Fitting a nanobody to a strand and its greasy surroundings

This site on a carboxypeptidase regulatory-like domain-containing protein from Rhodospirillales poses a mixed chemical problem. Exposed strand backbone needs hydrogen-bond partners, while nearby phenylalanines and methionines need nonpolar cover, with charged and polar groups scattered among them. All structures and outcomes here are predicted by computer, and none has been measured.

Target: MKRFFVFALFVLMFAAHHNPVAAQITMSRPLYEPSTRFVEKDFKWSAKKGTGVISGLATLRSPGGYIQTADGEEVTLIAKNAYTDEIVSKTREDGFFDEYLNVKKNPKYDKYRITQMADKKGGFRFENLPAGKWYIVTRVIWYTRDQTSQMHVNGGLLWGEISLSDGQVRDDIKLNSIIHMTK

Starting nanobody: EVQLQASGGGLVQAGGSLRLSCAASGSIDNIITMAWYRQSPGKERELVAKSYYGRPTYADSVKGRFTISNDAAKNTVDLQMNSLKPEDTAVYYCNAIKLLDSSESYVVSMVWGQGTQVTVSS

Predicted starting complex, target first:
């Protein structure tokens, strides 16, 4: 009974969160090749095992006052370094809400991306992290219809920089402002 | 709400030119981005040109050939397409991104215009 109810509730929330036809438009951006050289040494520290934790919530408040969450969206950690600094800067400039720069695929870069799916409340948790400076990126997205039945895609990219000490537990992270503008 | 209307598509020979226009109407305050995307059959919709706070950026495949321009008085964004190639054949869509004020943060809203067909014959 309890497990079936949780499963049924999850299905209903997923169906209610289901993207309308307009949200099924798949977009691509041109491949972006950073001018900063990729230096794997600047990432290797982030692949080590540690005891640090980064945890928190990713949410936005809609103009109507409702809390929207990053439910079903990837939350990504990546090492902060000169290469990722350029990517973040360009994303803040050009990436808006449902995309970030389509960086030219590099197997070594993708190796260092650490991802988790946000839960229904927009919660995320990363464990076993080494000390260092991290970028965290996700998005919050929701859909509305106007009087002409035209779908609007709403939300934005959420971004953070986190300095993690050895063994530190950061369980108070709040991603609640879009990367391009904050209040 | 913002309404978008795209126009200016058509048939043109390779090497020719076309000018697309996207007019915004309705609640046009705080539009921060207007852009052109294109989509060929069986492919994803791809960014062609973007005007972010009036600053243009372009896909590599169109740099030097296409120019995006913004007319704030008319609330239009145009795409001048020169030196057209058969691979530029696609349905072209404009979109706009509007900044909405929320109590704790800003959020964005994206709206798409109707497509306009561009066909470049060899």
């Amino acid at each position: 009974m309890k497990r079936f109810f949780v499963f049924a509730l999850f299905v209903l929330m997923f169906a209610a969160h289901h993207n309308p036809v307009a949200a099924q438009i798949t977009m691509s951006r041109p491949l972006y090749e950073p001018s900063t050289r990729f230096v794997e040494k600047d990432f290797k520290w982030s692949a080590k095992k540690g005891t640090g934790v980064i945890s928190g919530l990713a949410t936005l408040r809609s103009p109507g006052g409702y809390i929207q969450t990053a439910d079903g969206e990837e939350v990504t950690l990546i090492a902060k370094n000169a290469y990722t600094d350029e990517i973040v800067s360009k994303t803040r400039e050009d990436g808006f809400f449902d995309e970030y720069l389509n960086v030219k695929k590099n197997p070594k870069y993708d190796k260092y991306r650490i991802t988790q799916m946000a839960d229904k409340k927009g919660g995320f948790r990363f464990e076993n992290l080494p000390a260092g400076k991290w970028y965290i990126v996700t998005r919050v997205i929701w859909y509305t219809r106007d009087q002409t039945s035209q779908m609007h895609v709403n939300g934005g990219l959420l971004w953070g920089e986190i300095s993690l000490s050895d063994g530190q537990v950061r369980d108070d992270i709040k991603l609640n402002s879009i990367i391009h503008m904050t209040k | 709400e913002v309404q978008l209307q795209a126009s200016g598509g058509g048939l043109v020979q390779a090497g020719g030119s076309l000018r697309l226009s996207c007019a915004a109407s309705g609640s046009i305050d705080n539009i921060i981005t207007m852009a052109w995307y294109r989509q060929s059959p069986g492919k994803e919709r791809e960014l062609v040109a973007k005007s972010y706070y009036g600053r243009p950026t372009y896909a590599d495949s169109v740099k030097g050939r296409f120019t995006i321009s913004n007319d704030a008085a008319k609330n239009t964004v145009d795409l001048q397409m020169n030196s057209l190639k058969p691979e530029d054949t696609a349905v072209y869509y404009c979109n706009a991104i509007k900044l909405l004020d929320s109590s704790e943060s800003y959020v964005v809203s994206m709206v798409w215009g109707q497509g306009t067909q561009v066909t470049v014959s060899s």

Numbering is sequential along each chain, not an antibody scheme. At the start, the binder's CDR3 pairs its backbone with target Val153 and Gly155. Each trial is compared with the reference, the best design so far. Substituted residues always belong to the binder.

Trial 1 combines Leu99Thr and Val111Pro in CDR3, where Leu99 rests against target Met181 and Val111 against target Gln150 and His152. The calculation strongly disfavors the pair and finds no reliable binding mode. Proline may distort the strand pairing next door, though the threonine could contribute.

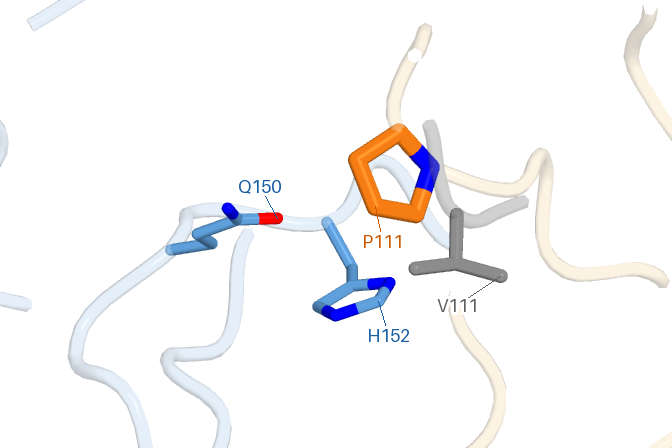
Val111Pro beside target Gln150 and His152, with the old side chain gray, the new one orange and target residues blue. These views use one predicted model apiece and draw its polar contacts as dashes; a bond that most other predictions lack is treated as absent in the text.

Trial 2 makes Leu99Ile and Ser102Lys. Besides the leucine's contact with Met181, this involves the serine's hydrogen bonds to target Arg61, Ser62 and Lys183. The modelled interaction gets weaker. Neither new residue keeps a steady contact, and the binder's salt bridges to Arg61 and Lys183 disappear, perhaps because the lysine brings positive charge to an already positive patch.

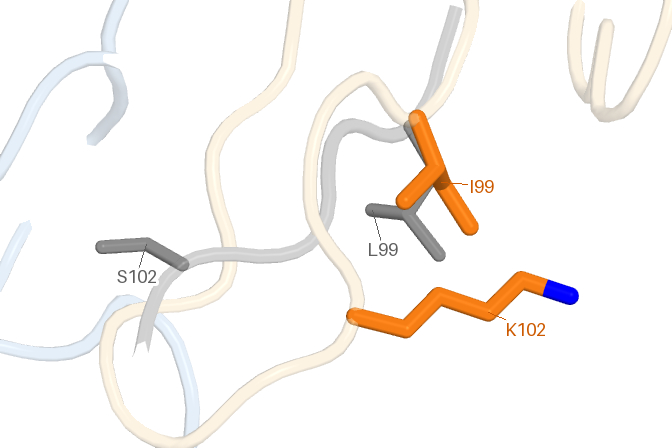
Ser102Lys and Leu99Ile, with the old binder laid onto the new pose and no target residue near enough to draw.

Trial 3 pairs Ser102Val, at that same serine, with Met110Leu. The methionine touches target Phe97 and pairs its backbone with Val153. The calculation favors this design, which becomes the reference. Leu110 keeps the backbone bond, and Val102 lies against target Arg61 and Pro63. Nonpolar contact may suit that spot, even with binder Glu104 losing its salt bridge to Arg61, but either substitution could be responsible.

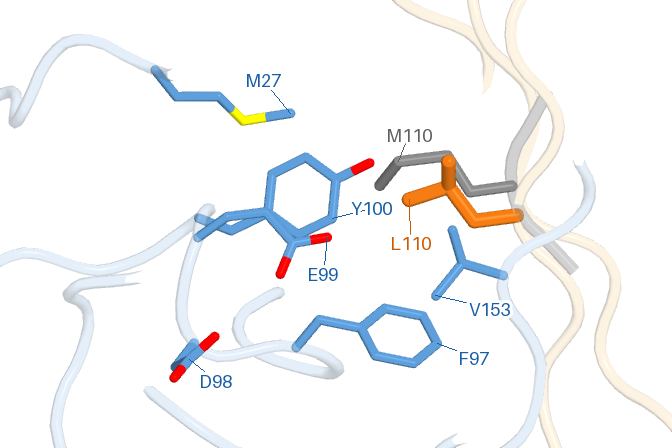
Met110Leu among target Met27, Phe97, Tyr100 and Val153.

Trial 4 tries Ile32Leu in CDR1, currently without a steady contact, and Leu99Val, where the leucine now grazes target Ile178. The modelled interaction is essentially unchanged, so the reference stays. Val99 meets target Met181 and Leu32 brushes it, while binder residues 106 and 107 lose contacts, possibly an even trade.

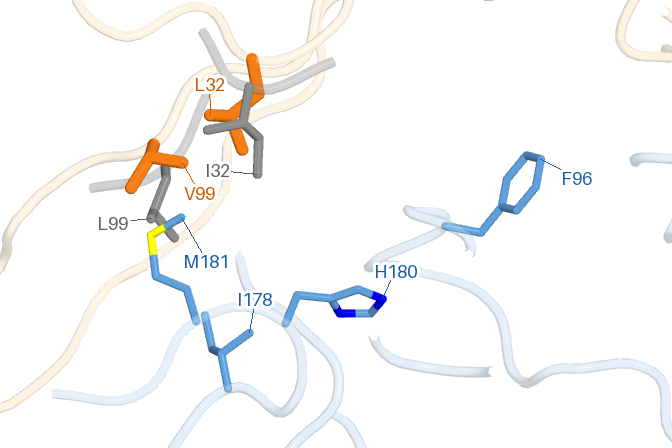
Leu99Val and Ile32Leu near target Phe96, Ile178, His180 and Met181.

In trial 5, Tyr52Gly removes a CDR2 ring lying against target Glu93, and Leu110Asn changes the residue paired with Val153. The result is heavily disfavored, with no dependable complex predicted. Both the missing ring and a polar amide near target Phe97 are plausible causes.

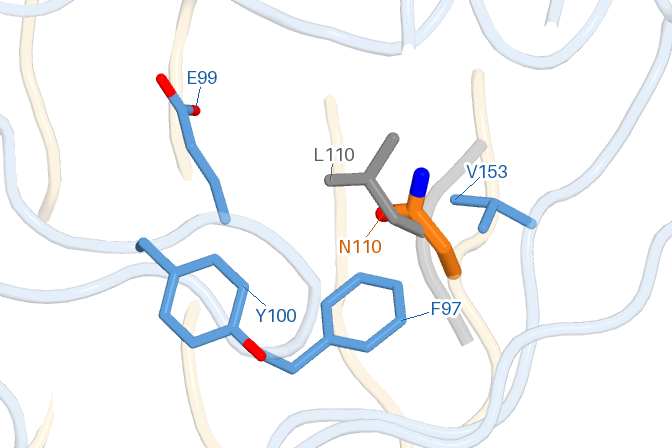
Leu110Asn near target Phe97, Tyr100 and Val153.

Trial 6 makes Tyr106Ile and Ser109Asn. The tyrosine contacts target Ile178, and the serine hydrogen-bonds to target His152 and Asn154. The modelled interaction gets stronger, and both substitutions are carried forward. The partners stay the same, so the contacts do not explain the gain, though isoleucine may fit Ile178 more snugly or the amide may reach its partners more easily.

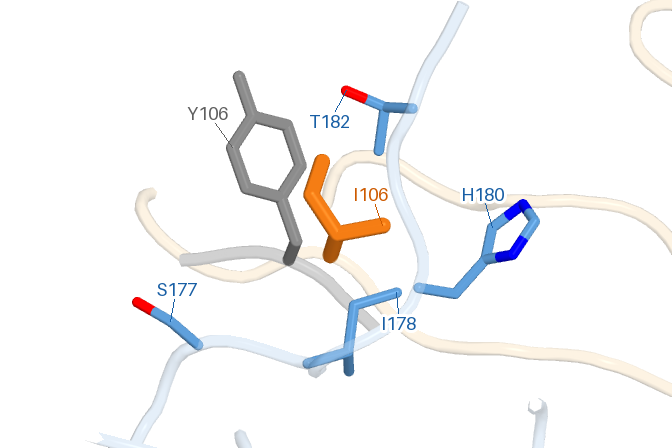
Tyr106Ile beside target Ser177, Ile178, His180 and Thr182.

Trial 7 introduces Leu110Pro and Val111Leu. Leu110 now touches Phe97 as well as bonding to Val153, and Val111 touches His152. The calculation strongly disfavors the variant and cannot place it with confidence. Proline has no backbone NH and restricts the chain, so it probably spoils the pairing.

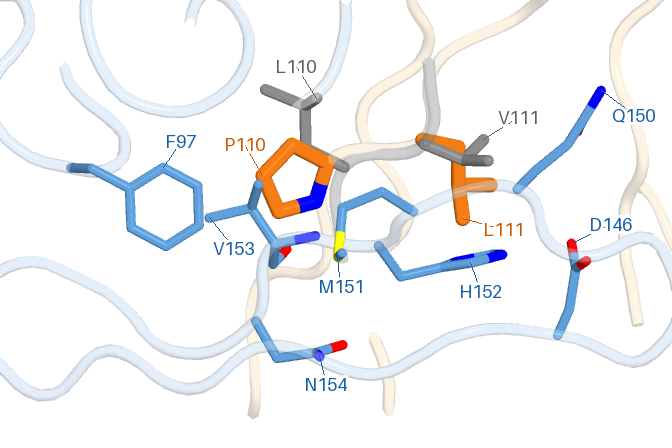
Leu110Pro and Val111Leu laid onto the earlier pose, near target Phe97, His152 and Val153.

Trial 8 couples Leu110Pro with Leu100Phe, replacing a leucine that only skims target Pro63. Again the design is strongly disfavored and has no trustworthy placement. The shared proline is the likelier culprit.

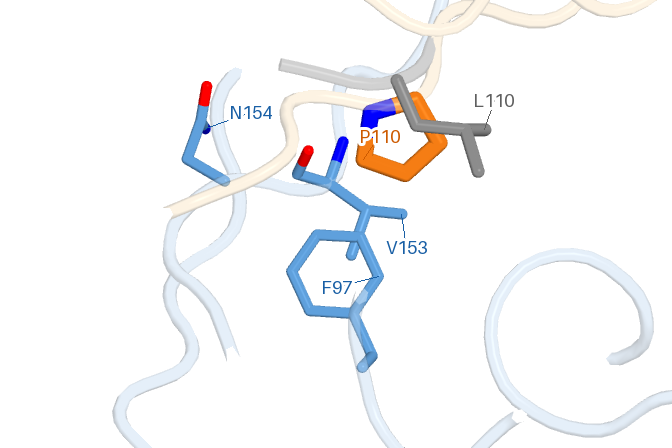
Leu110Pro laid onto the earlier pose, beside target Phe97, Val153 and Asn154.

Trial 9 makes Ile106Ser, against Ile178, and Asn109Ser, at His152 and Asn154. This weakens the modelled interaction. Both serines keep those partners, but binder Trp112 loses a backbone bond to target Met151. The smaller side chains may hold the loop less firmly.

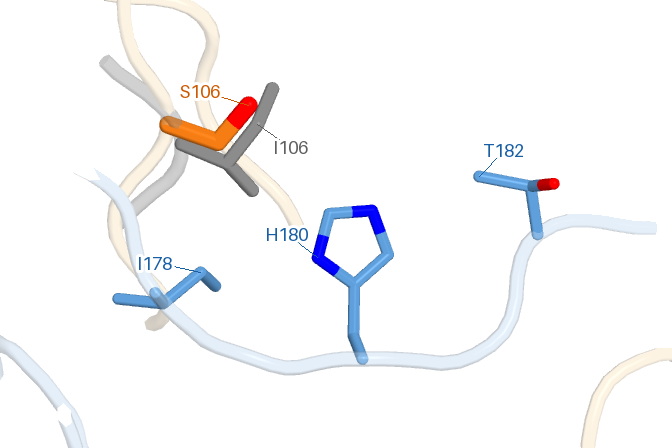
Ile106Ser near target Ile178, His180 and Thr182.

Trial 10 combines Leu110Pro with Val111Tyr, at the residues facing Val153 and His152. The calculation disfavors it by a wide margin, with no credible binding mode. Three different companions now give the same result, which points to Pro110 and says little about the tyrosine.

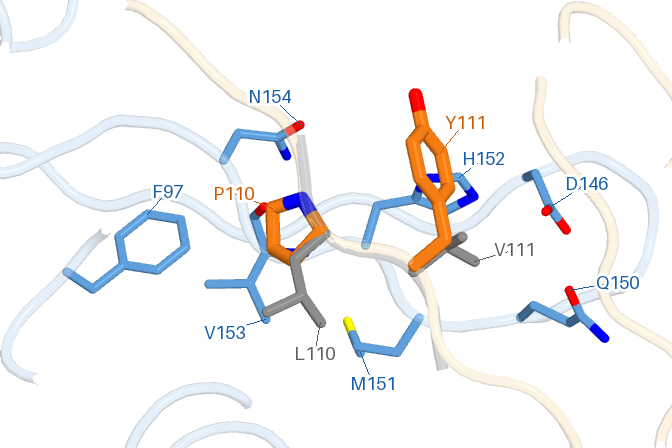
Leu110Pro and Val111Tyr laid onto the earlier pose, near target Phe97, Gln150, His152 and Val153.

Trial 11 makes Met34Arg in CDR1, Thr57Ser in CDR2 and Ser105Gln in CDR3. The first two positions have no steady contact, while Ser105 brushes target Leu60 and Asn176. The trio is favored and becomes the reference. Gln105 hydrogen-bonds to the backbone of target Arg61, and Arg34 and Ser57 still lack steady contacts. The glutamine's reach is an attractive explanation, but it is not tested alone.

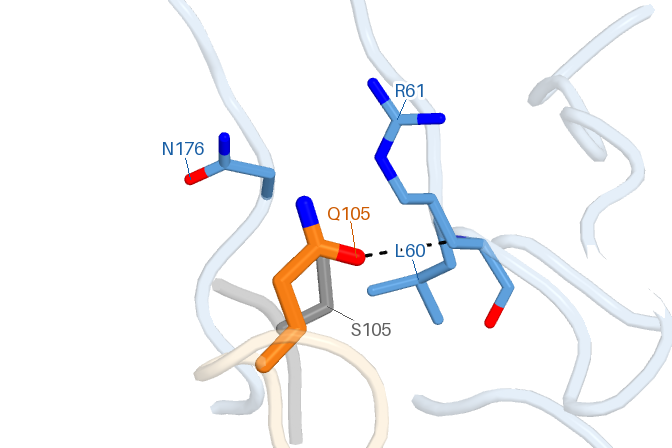
Ser105Gln beside target Leu60, Arg61 and Asn176.

Trial 12 changes that glutamine with Gln105Thr and adds Val108His. The valine nestles among target Phe96, Phe97, Gly155 and Ile178, with a backbone bond to Gly155. The modelled interaction gets weaker. Thr105 loses the Arg61 bond, and His108 keeps its backbone bond but leaves Phe96, as do binder Ile32 and Ile97. A polar ring may sit poorly in this greasy cluster.

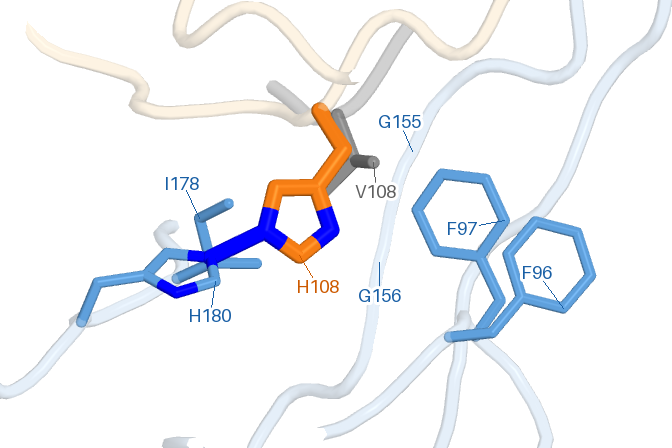
Val108His among target Phe96, Phe97, Gly155 and Ile178.

Trial 13 pairs Tyr53Asp with Asn109Ser. Tyr53, in CDR2, hydrogen-bonds to target His180 and leans on Lys183, while Asn109 bonds to His152 and Asn154. Here the modelled interaction is much weaker. Asp53 finds no steady partner, Ser109 keeps only Asn154, and binder Ile32 and Tyr52 lose contacts too. The tyrosine may help seat this side of the nanobody, a job that a charge complementary to Lys183 does not appear to replace.

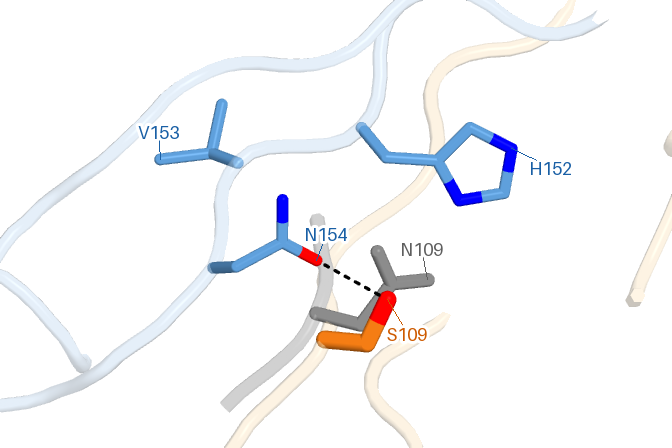
Asn109Ser beside target His152, Val153 and Asn154.

Trial 14 makes Ser57Glu, at a position without steady contact, and Gln105Phe, at the residue bonded to Arg61. The calculation strongly disfavors the pair. Glu57 remains unengaged, while Phe105 lies against target Leu60, Arg61 and Asn176. The pose shifts, and binder Ile32 and Tyr52 lose contacts. The ring cannot make the glutamine's hydrogen bond, and its bulk may displace the binder.

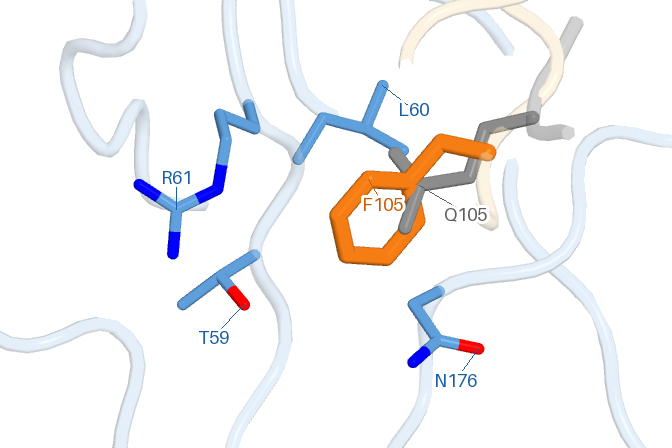
Gln105Phe beside target Thr59, Leu60, Arg61 and Asn176.

Trial 15 tries Gln105Ser and Val108Ile, again at the Arg61 bond and the phenylalanine cluster. The design is disfavored. Ser105 bonds to the backbones of Arg61 and Asn176, and Ile108 keeps most of the valine's contacts, although binder Tyr53 leaves Lys183. The contacts offer no clear explanation, and a bond to Arg61 is evidently not enough by itself.

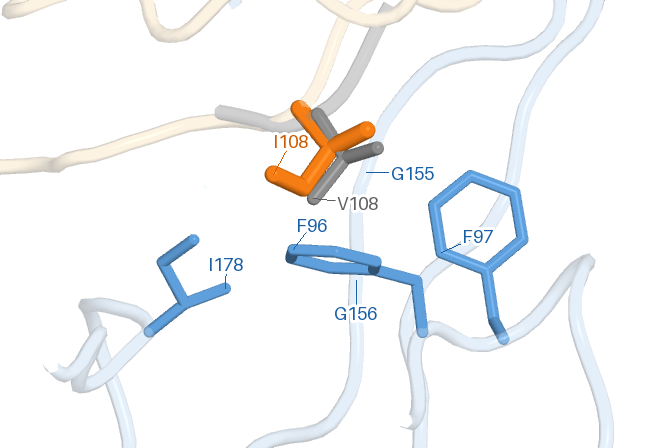
Val108Ile among target Phe96, Phe97, Gly155 and Ile178.

Trial 16 combines Arg55Gln, Asn109Leu and Leu110Ile. Arg55, in CDR2, sits near the like-charged target Lys183, Asn109 bonds to His152 and Asn154, and Leu110 contacts target Met27, Phe97 and Val153. The calculation strongly disfavors the set and yields no reliable complex. Any relief of repulsion may be outweighed by the lost hydrogen bonds at 109 or the altered branching at 110.

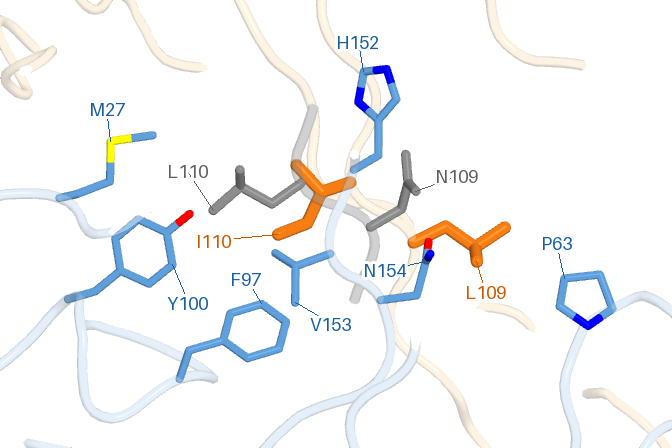
Leu110Ile and Asn109Leu near target Met27, Phe97, His152, Val153 and Asn154.

Trial 17 makes Leu99Arg, where the leucine now touches target His180, and Asn109Tyr, at the His152 and Asn154 bonds. The variant is heavily disfavored and cannot be placed convincingly. Either large side chain could crowd the interface.

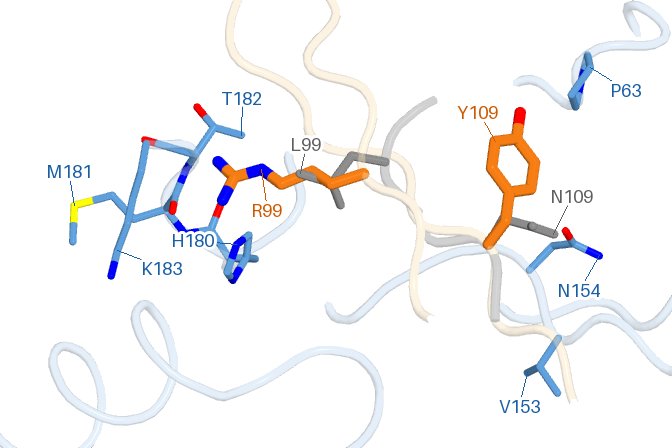
Asn109Tyr and Leu99Arg laid onto the earlier pose, near target Asn154, His180 and Met181.

The best design is therefore the one from trial 11, carrying Met34Arg, Thr57Ser, Ser102Val, Ser105Gln, Tyr106Ile, Ser109Asn and Met110Leu. Its modelled interaction is far stronger than the starting nanobody's, and its interface is predicted with confidence.

Final sequence: EVQLQASGGGLVQAGGSLRLSCAASGSIDNIITRAWYRQSPGKERELVAKSYYGRPSYADSVKGRFTISNDAAKNTVDLQMNSLKPEDTAVYYCNAIKLLDVSEQIVVNLVWGQGTQVTVSS

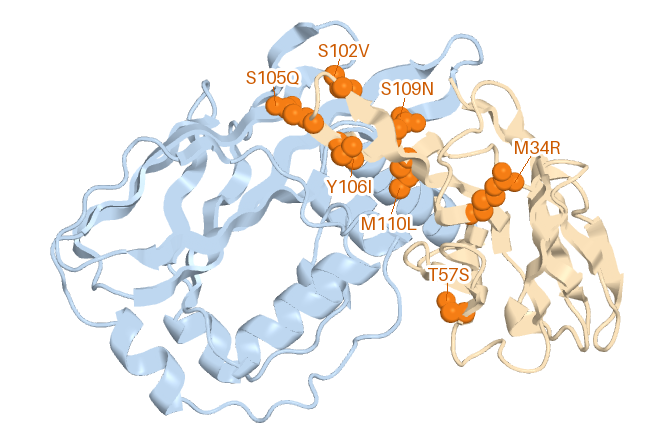
The final complex, with the target pale blue, the binder pale orange and side chains that differ from the start as orange spheres.

For this target, the predictions favor a CDR3 whose backbone pairs through binder positions 108, 110 and 112 with target Gly155, Val153 and Met151. Along that stretch they favor a compact valine at 108 against Phe96 and Phe97, a small hydrogen-bonding asparagine at 109 for His152 and Asn154, and leucine at 110 against Met27 and Phe97. Around it, the favored design uses aliphatic residues at 102 and 106, glutamine at 105 to reach the Arg61 backbone, and tyrosines at 52 and 53 near Glu93 and His180.

The calculations argue most consistently against proline in the paired stretch. They also disfavor designs with polar side chains at 108 or 110, bulky ones at 109, phenylalanine at 105, lysine at 102, or either CDR2 tyrosine removed. Since every trial changes several residues together, these single-position preferences remain inferences.